The target was the NifU C-terminal domain-containing protein of a bacterial NIF system, which assembles iron-sulfur clusters. The sequence used may be one domain of the full protein. Its binding site was mostly helical, with adjoining loops, and mixed hydrophobic side chains with charged ones.

Target sequence: MSEAEKMIRVIIDTEIKPALAMDGGDIEFIKFEEGKVFVRLQGACKGCPGARMTLKMGVERRLREKIPEVTEVVAVA

Starting antibody Fv: VH: EVQLVESGGGLVQPGGSLRLSCAASGFTFSDTKMNWVRQAPGKGLEWVSWINWDGSIIYYADSVKGRFTISRDNAKNSLSLQMNSLRDEDTAVYYCARAQRELLDYSMDVWGQGTTVTVSS VL: DIQMTQSPSSVSASVGDRVTITCRASQGIDDFLAWYQQKPGKAPKFLIYAADYLESGVPSRFSGSGSGTDFTLTISSLQPEDFATYYCLQVNQFPFTFGGGTKVEIK

Computed backbone of the complex, before any changes:
Amino acid sequence: MSEAEKMIRVIIDTEIKPALAMDGGDIEFIKFEEGKVFVRLQGACKGCPGARMTLKMGVERRLREKIPEVTEVVAVA
Amino acid sequence: EVQLVESGGGLVQPGGSLRLSCAASGFTFSDTKMNWVRQAPGKGLEWVSWINWDGSIIYYADSVKGRFTISRDNAKNSLSLQMNSLRDEDTAVYYCARAQRELLDYSMDVWGQGTTVTVSS
Amino acid sequence: DIQMTQSPSSVSASVGDRVTITCRASQGIDDFLAWYQQKPGKAPKFLIYAADYLESGVPSRFSGSGSGTDFTLTISSLQPEDFATYYCLQVNQFPFTFGGGTKVEIK
């Protein structure tokens, strides 16, 4: 597991998941490949039409600020 | 243009009830999370309540729990605050406010002009 | 609950001055902090989110900084229209809590 992947998991668990939980959402880390972080949206944010794009942009922004290796966050089904 | 308009404020005696409404326009209301925030005369801002886009998750400030009920009607683009068992300290201007669209930021980007509630004997 | 302590409670400054307002959280809030401007009789106006991101349409003389517990709003060159009360807001956890406000007065 790369140092970048370790940091991604920590940020998801300590910053992103708690923020999503405030309104009933959740997120699952799937993998980190070639600068892309693959995640699955869960809970209340899973069904809202605008939530996936906003989440991708919000999650992506936060990860890229702290982890230079991250270029994109991709939500999977 | 994005707009929020509060209504329903007025003068009420302690122990009384009042229902506030907030009409939303210019954006997709059903995709948003909403707040009520109040400001007592000459005082700072106090967050009151929050509701997610479909009303399934709700939070209240301790000072209003059990007395106030936030609700929304997405078909009518309206947010409501039912206030029961009103007290003198509930006297304030009440604002409805939209949470920012980004999921990880709950700050309030659009505010109404407020409606005044006065609780006095 | 997270208490937000804002200082100073008021400041008198001249047009062109640099004004700095601080907000301290009673526990860590990462960068989940916003700044608002409020003029008498008006609703608050959204200025800054995530500690340092300027909302669209906000003049570049406004800037925010900080993370964790200590946050700063800076007006680099005070203008007459900046006469207002400024509030910070933490949105890290419920209940959301505002600072007590800082009134900026033009000399």

All structures and binding outcomes here were computed, and none was measured in an assay. Numbering is sequential along each chain, rather than by an antibody scheme. Binder residues are marked VH or VL, and unmarked residues are the target's. Each mutant was made from, and compared with, the best design so far, called the parent.

## VH Y106L + VL Y53K

VH Y106, in CDR-H3, lay against M22 and D23 and hydrogen-bonded to D23 and the backbone of A19. VL Y53, in CDR-L2, touched R61 and hydrogen-bonded to E65. The mutant was predicted to bind far worse and could not be placed reliably on the target. Leucine cannot make tyrosine's side-chain hydrogen bonds, and lysine may have been repelled by R61, so either change could have been responsible.

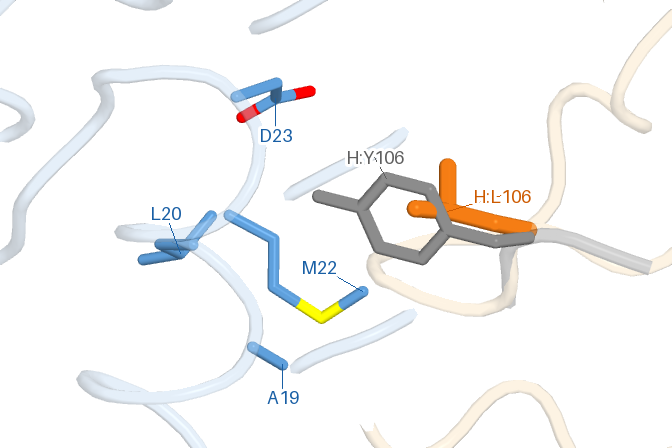
VH Y106L laid onto the parent's pose near A19, L20, M22 and D23, with the old side chain gray, the new one orange and target residues blue. In every panel, a dashed line is a polar contact in that particular model; the discussion ignores those that don't recur across predictions.

## VH W53Y + VL Y53R

VH W53, in CDR-H2, rested on the loop residue C48, while VL Y53 met R61 and E65. This pair came out far behind in the prediction, with no dependable binding geometry. A smaller ring by the loop or a positive charge by R61 might explain it.

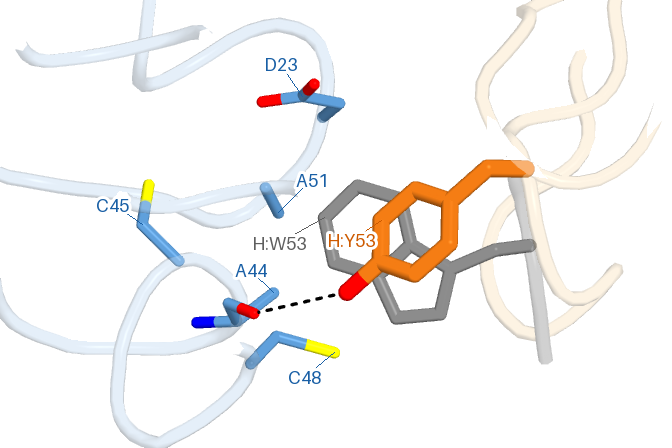
VH W53Y beside D23, A44, C45, C48 and A51.

## VH Y59F + VL V91F

VH Y59 in CDR-H2 and VL V91 in CDR-L3 each only grazed M22. Together the changes were predicted to be strongly deleterious, and the modelled complex was uncertain. Such faint contacts did not explain the loss, although phenylalanine may have crowded the space around VL 91.

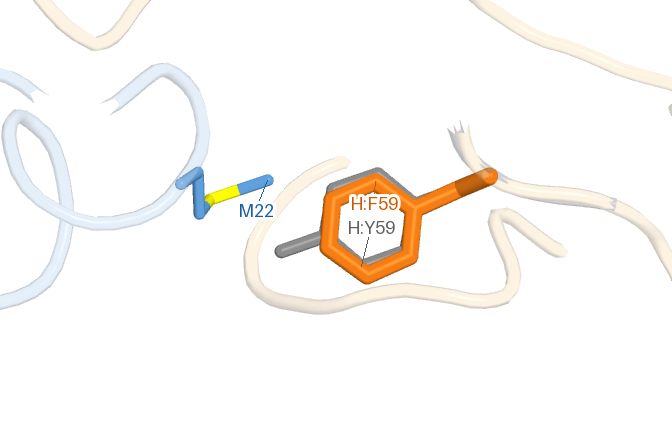
VH Y59F laid onto the parent's pose near M22.

## VH W53Y + VH E102L

VH W53 contacted C48, and VH E102 in CDR-H3 formed a salt bridge with R61. The mutant was predicted to bind more weakly. Its contacts could not be assigned reliably, but leucine cannot form a salt bridge. That possible cost was not separated from the effect of the smaller ring.

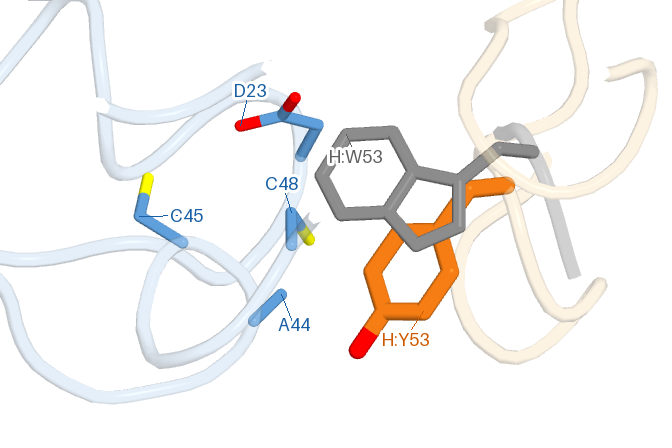
VH W53Y with D23, A44, C45 and C48.

## VH W53H + VL Q93G

VH W53 sat on C48, and VL Q93 in CDR-L3 brushed M22. Predicted binding was much worse, and no clear pose emerged. Histidine offers less hydrophobic surface than tryptophan, and glycine may have loosened CDR-L3.

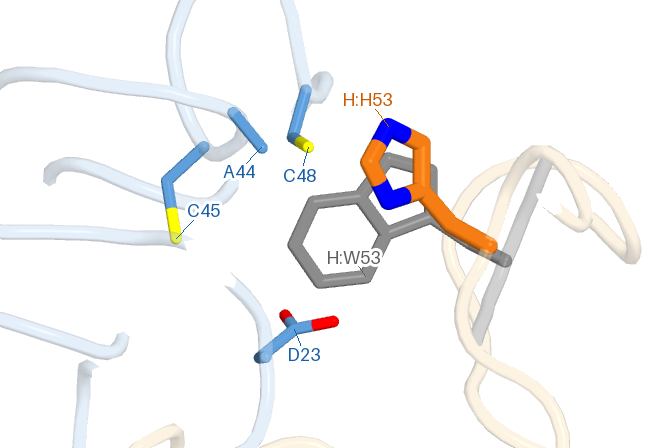
VH W53H near D23, A44, C45 and C48.

## VH L104I + VL Y53F

VH L104, in CDR-H3, occupied a hydrophobic patch formed by I16, L20, G58 and V59. VL Y53 touched R61 and hydrogen-bonded to E65. The mutant was predicted to bind better and became the parent.

VH I104 kept the patch contacts and also reached A19 and R62. VL F53 lay against R61 and E65 without the hydrogen bond, while VL F96 lost its contact with M22. A closer fit in the patch may have helped, though this pair alone could not show which change mattered.

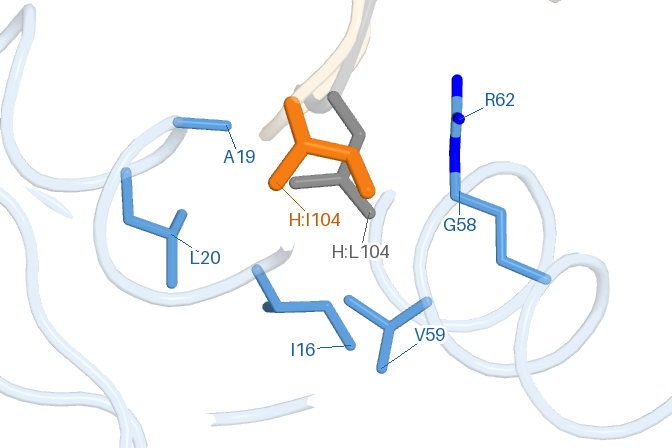
VH L104I among I16, A19, L20, G58, V59 and R62.

## VH I104L

This change restored leucine where VH I104 touched I16, A19, L20, G58, V59 and R62, leaving VL F53 in place. It was predicted to be strongly deleterious, and no reliable pose remained. In this background, isoleucine's branching apparently suited the patch better, and VL Y53F alone did not account for the preceding gain.

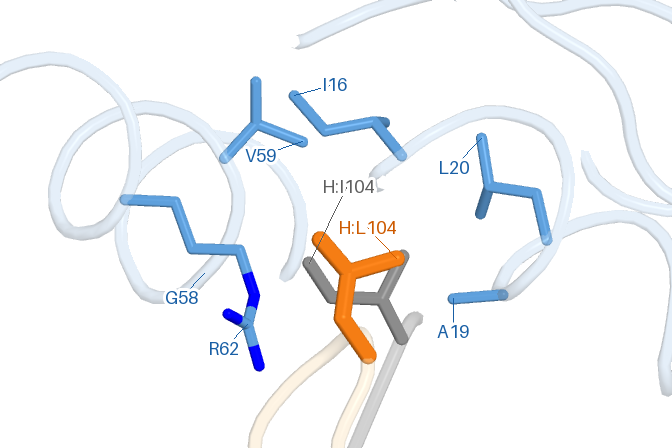
VH I104L among I16, A19, L20, G58, V59 and R62.

## VH Y106F + VL F53R

VH Y106 lay against M22 and D23, hydrogen-bonding to the D23 side chain and the backbones of A19 and D23. VL F53 contacted R61 and E65. The mutant fell far behind in the prediction and had no trustworthy pose. Losing the hydroxyl was a plausible cause, but so was placing a positive charge beside R61.

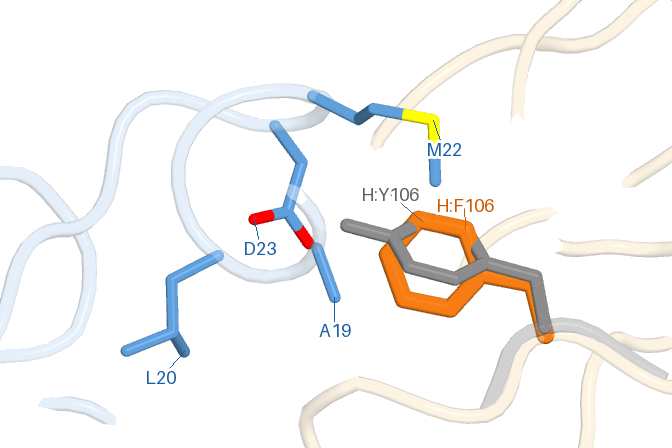
VH Y106F laid onto the parent's pose near A19, L20, M22 and D23.

## VH L103Y

VH L103, in CDR-H3, nestled against L20, T54 and L55. With tyrosine there, the Fv was predicted to bind worse. The new ring only skimmed T54, suggesting that it was too bulky or rigid for the space leucine had filled.

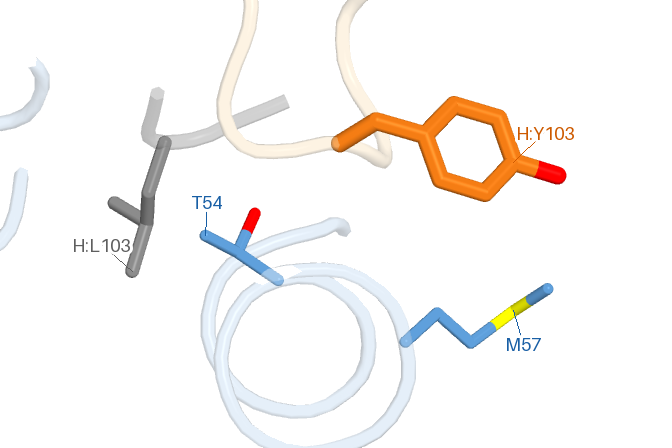
VH L103Y near T54 and M57, with the parent laid onto the mutant's pose.

## VL D52G

VL D52, in CDR-L2, held a negative charge close to that of E65. The change was predicted to be neutral and was not kept. Glycine made no consistent target contact. Any repulsion it relieved was perhaps small, or offset by added flexibility.

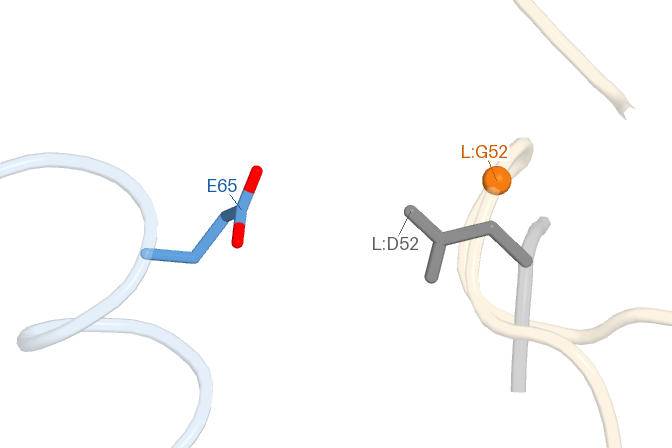
VL D52G beside E65.

## VL D30F

VL D30, in CDR-L1, pressed against E15, another acidic residue. This mutant was predicted to bind more tightly and became the parent. VL F30 contacted T14 and E15, while VH D31 lost its contact with P49. The gain probably came from replacing charge repulsion with packing against the nonpolar parts of the helix surface.

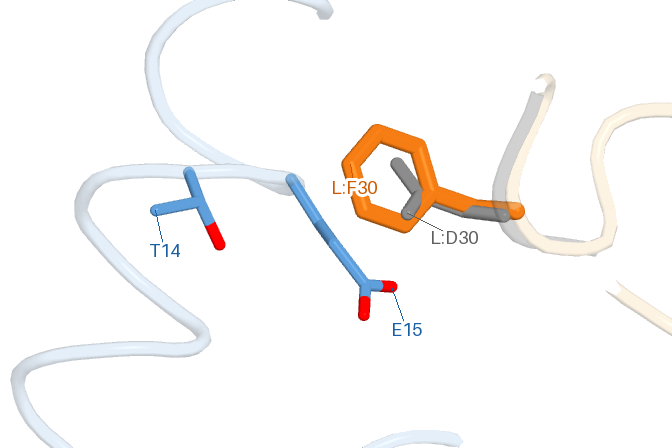
VL D30F with T14 and E15.

## VH Y59R + VL V91A

VH Y59 and VL V91 both made only glancing contact with M22. Predicted binding was about the same, so the parent stayed. VH R59 had no stable contact, VL A91 still grazed M22, and VH D31 regained P49. Both positions seemed peripheral, so the earlier loss with phenylalanines may have reflected what was introduced more than what was removed.

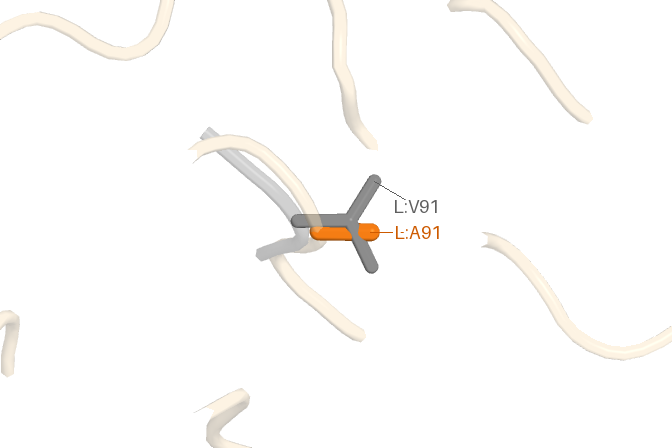
VL V91A, with no target residue close enough to be drawn.

## VH W53F + VH I104L

In this parent, VH W53 touched A44, and VH I104 met I16, A19, L20 and R62. The pair came out ahead in the prediction, and both changes were carried forward.

VH F53 had no lasting target contact, and VH L104 touched I16, A19, L20, T54 and G58. Elsewhere, VH D31 picked up P49, VH E102 reached M53, and VH L103 reached C45. The smaller ring may have let VH settle differently against the target loop. Because VH I104L alone had been strongly deleterious in an earlier parent's prediction, its effect probably depended on VH F53, VL F30 or both.

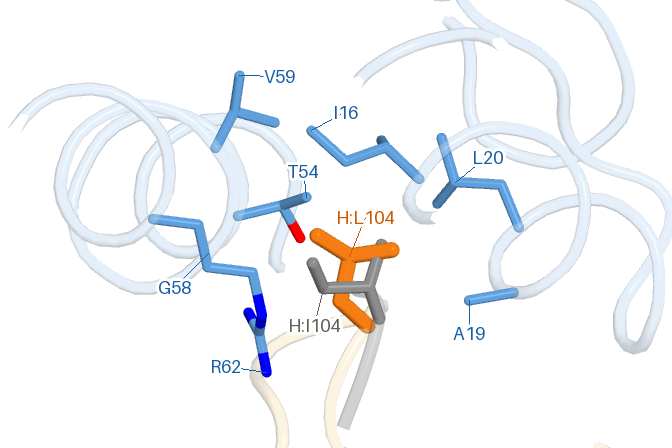
VH I104L among I16, A19, L20, T54, G58, V59 and R62.

## VL F53Y

VL F53 lay against M57 and R61. Restoring its hydroxyl was predicted to be neutral, and phenylalanine was retained. Tyrosine kept the R61 contact and hydrogen-bonded to E65. That bond may have done little more than repay the cost of taking both groups out of water.

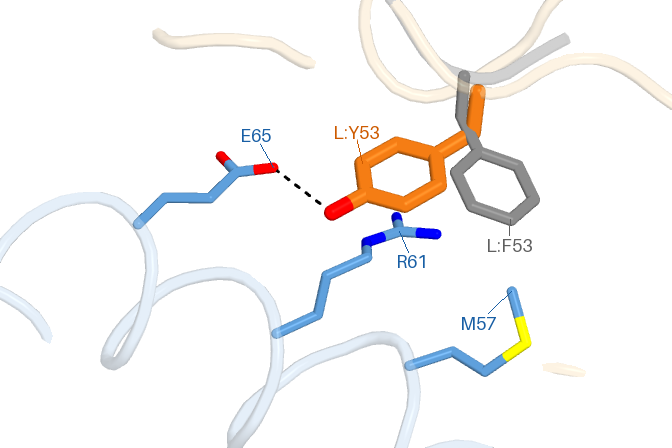
VL F53Y beside M57, R61 and E65.

## VL D31T + VL F94A

VL D31, in CDR-L1, formed salt bridges with R61 and R62, although E15 and E65 were also close. VL F94, in CDR-L3, rested on M22. The mutant was predicted to bind far more weakly, and its placement was uncertain. Losing the charge, the aromatic surface or both could have caused this.

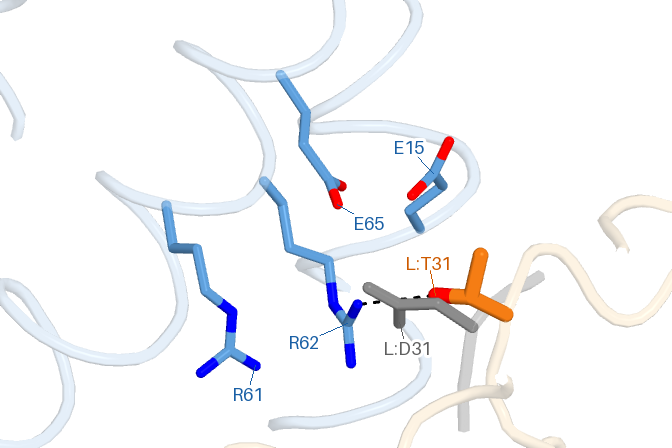
VL D31T near E15, R61, R62 and E65.

## VL F94Y

This change added a hydroxyl to VL F94, whose ring contacted M22. It was predicted to be deleterious. Tyrosine still touched M22, but VH L104 gained V59 and R62, while VH D31 lost P49, VH E102 lost M53 and VH L103 lost G50. The hydroxyl may have shifted the Fv away from the target loop, though the local contact did not show why.

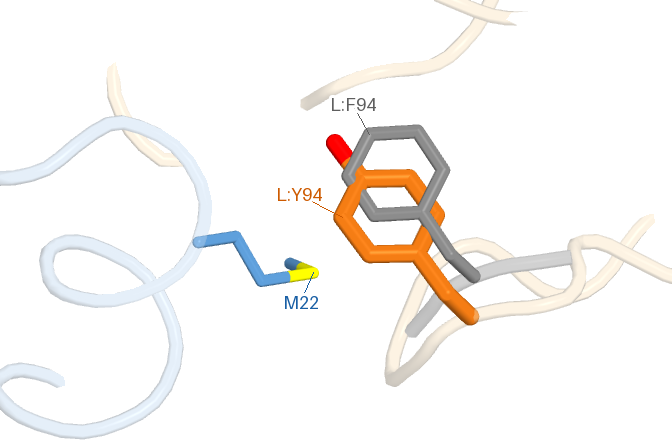
VL F94Y against M22.

## The final design

The best design overall was the mutant made with VH W53F + VH I104L. It differed from the start by VH W53F + VL D30F + VL Y53F and was predicted to bind far better, with a confidently modelled interface.

Final sequence: VH: EVQLVESGGGLVQPGGSLRLSCAASGFTFSDTKMNWVRQAPGKGLEWVSWINFDGSIIYYADSVKGRFTISRDNAKNSLSLQMNSLRDEDTAVYYCARAQRELLDYSMDVWGQGTTVTVSS VL: DIQMTQSPSSVSASVGDRVTITCRASQGIFDFLAWYQQKPGKAPKFLIYAADFLESGVPSRFSGSGSGTDFTLTISSLQPEDFATYYCLQVNQFPFTFGGGTKVEIK

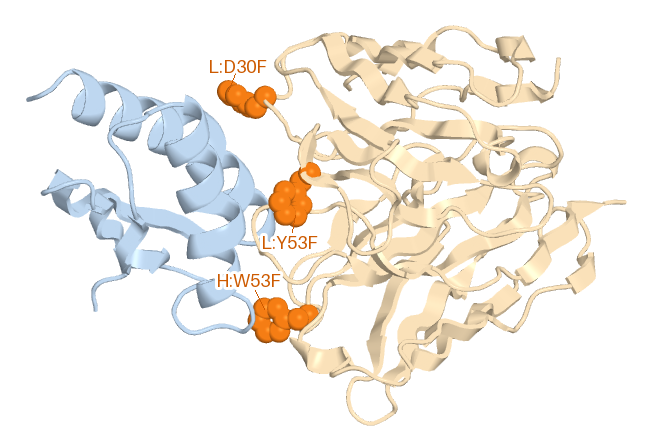
The whole final complex, with the target pale blue, the binder pale orange and side chains that differ from the start as orange spheres.

## What the target wants from a binder

The predictions favored a hydrophobic CDR-H3 center: leucine over tyrosine at VH 103, and leucine or isoleucine, depending on background, at VH 104 against I16 and L20. Beside it, D23 accepted hydrogen bonds from VH Y106 and VH N52 and formed a salt bridge with VH K33. At VH 53, phenylalanine appeared in a favored mutant and tyrosine and histidine in disfavored ones, always alongside another change.

In VL, the predictions favored phenylalanine over aspartate at VL 30 beside E15, phenylalanine at VL 94 on M22, and either phenylalanine or tyrosine at VL 53 against R61. They argued against a positive charge at VL 53 and against removing the VH Y106 hydroxyl or the acids at VL 31 and VH 102, although each of those cautions rested on paired changes.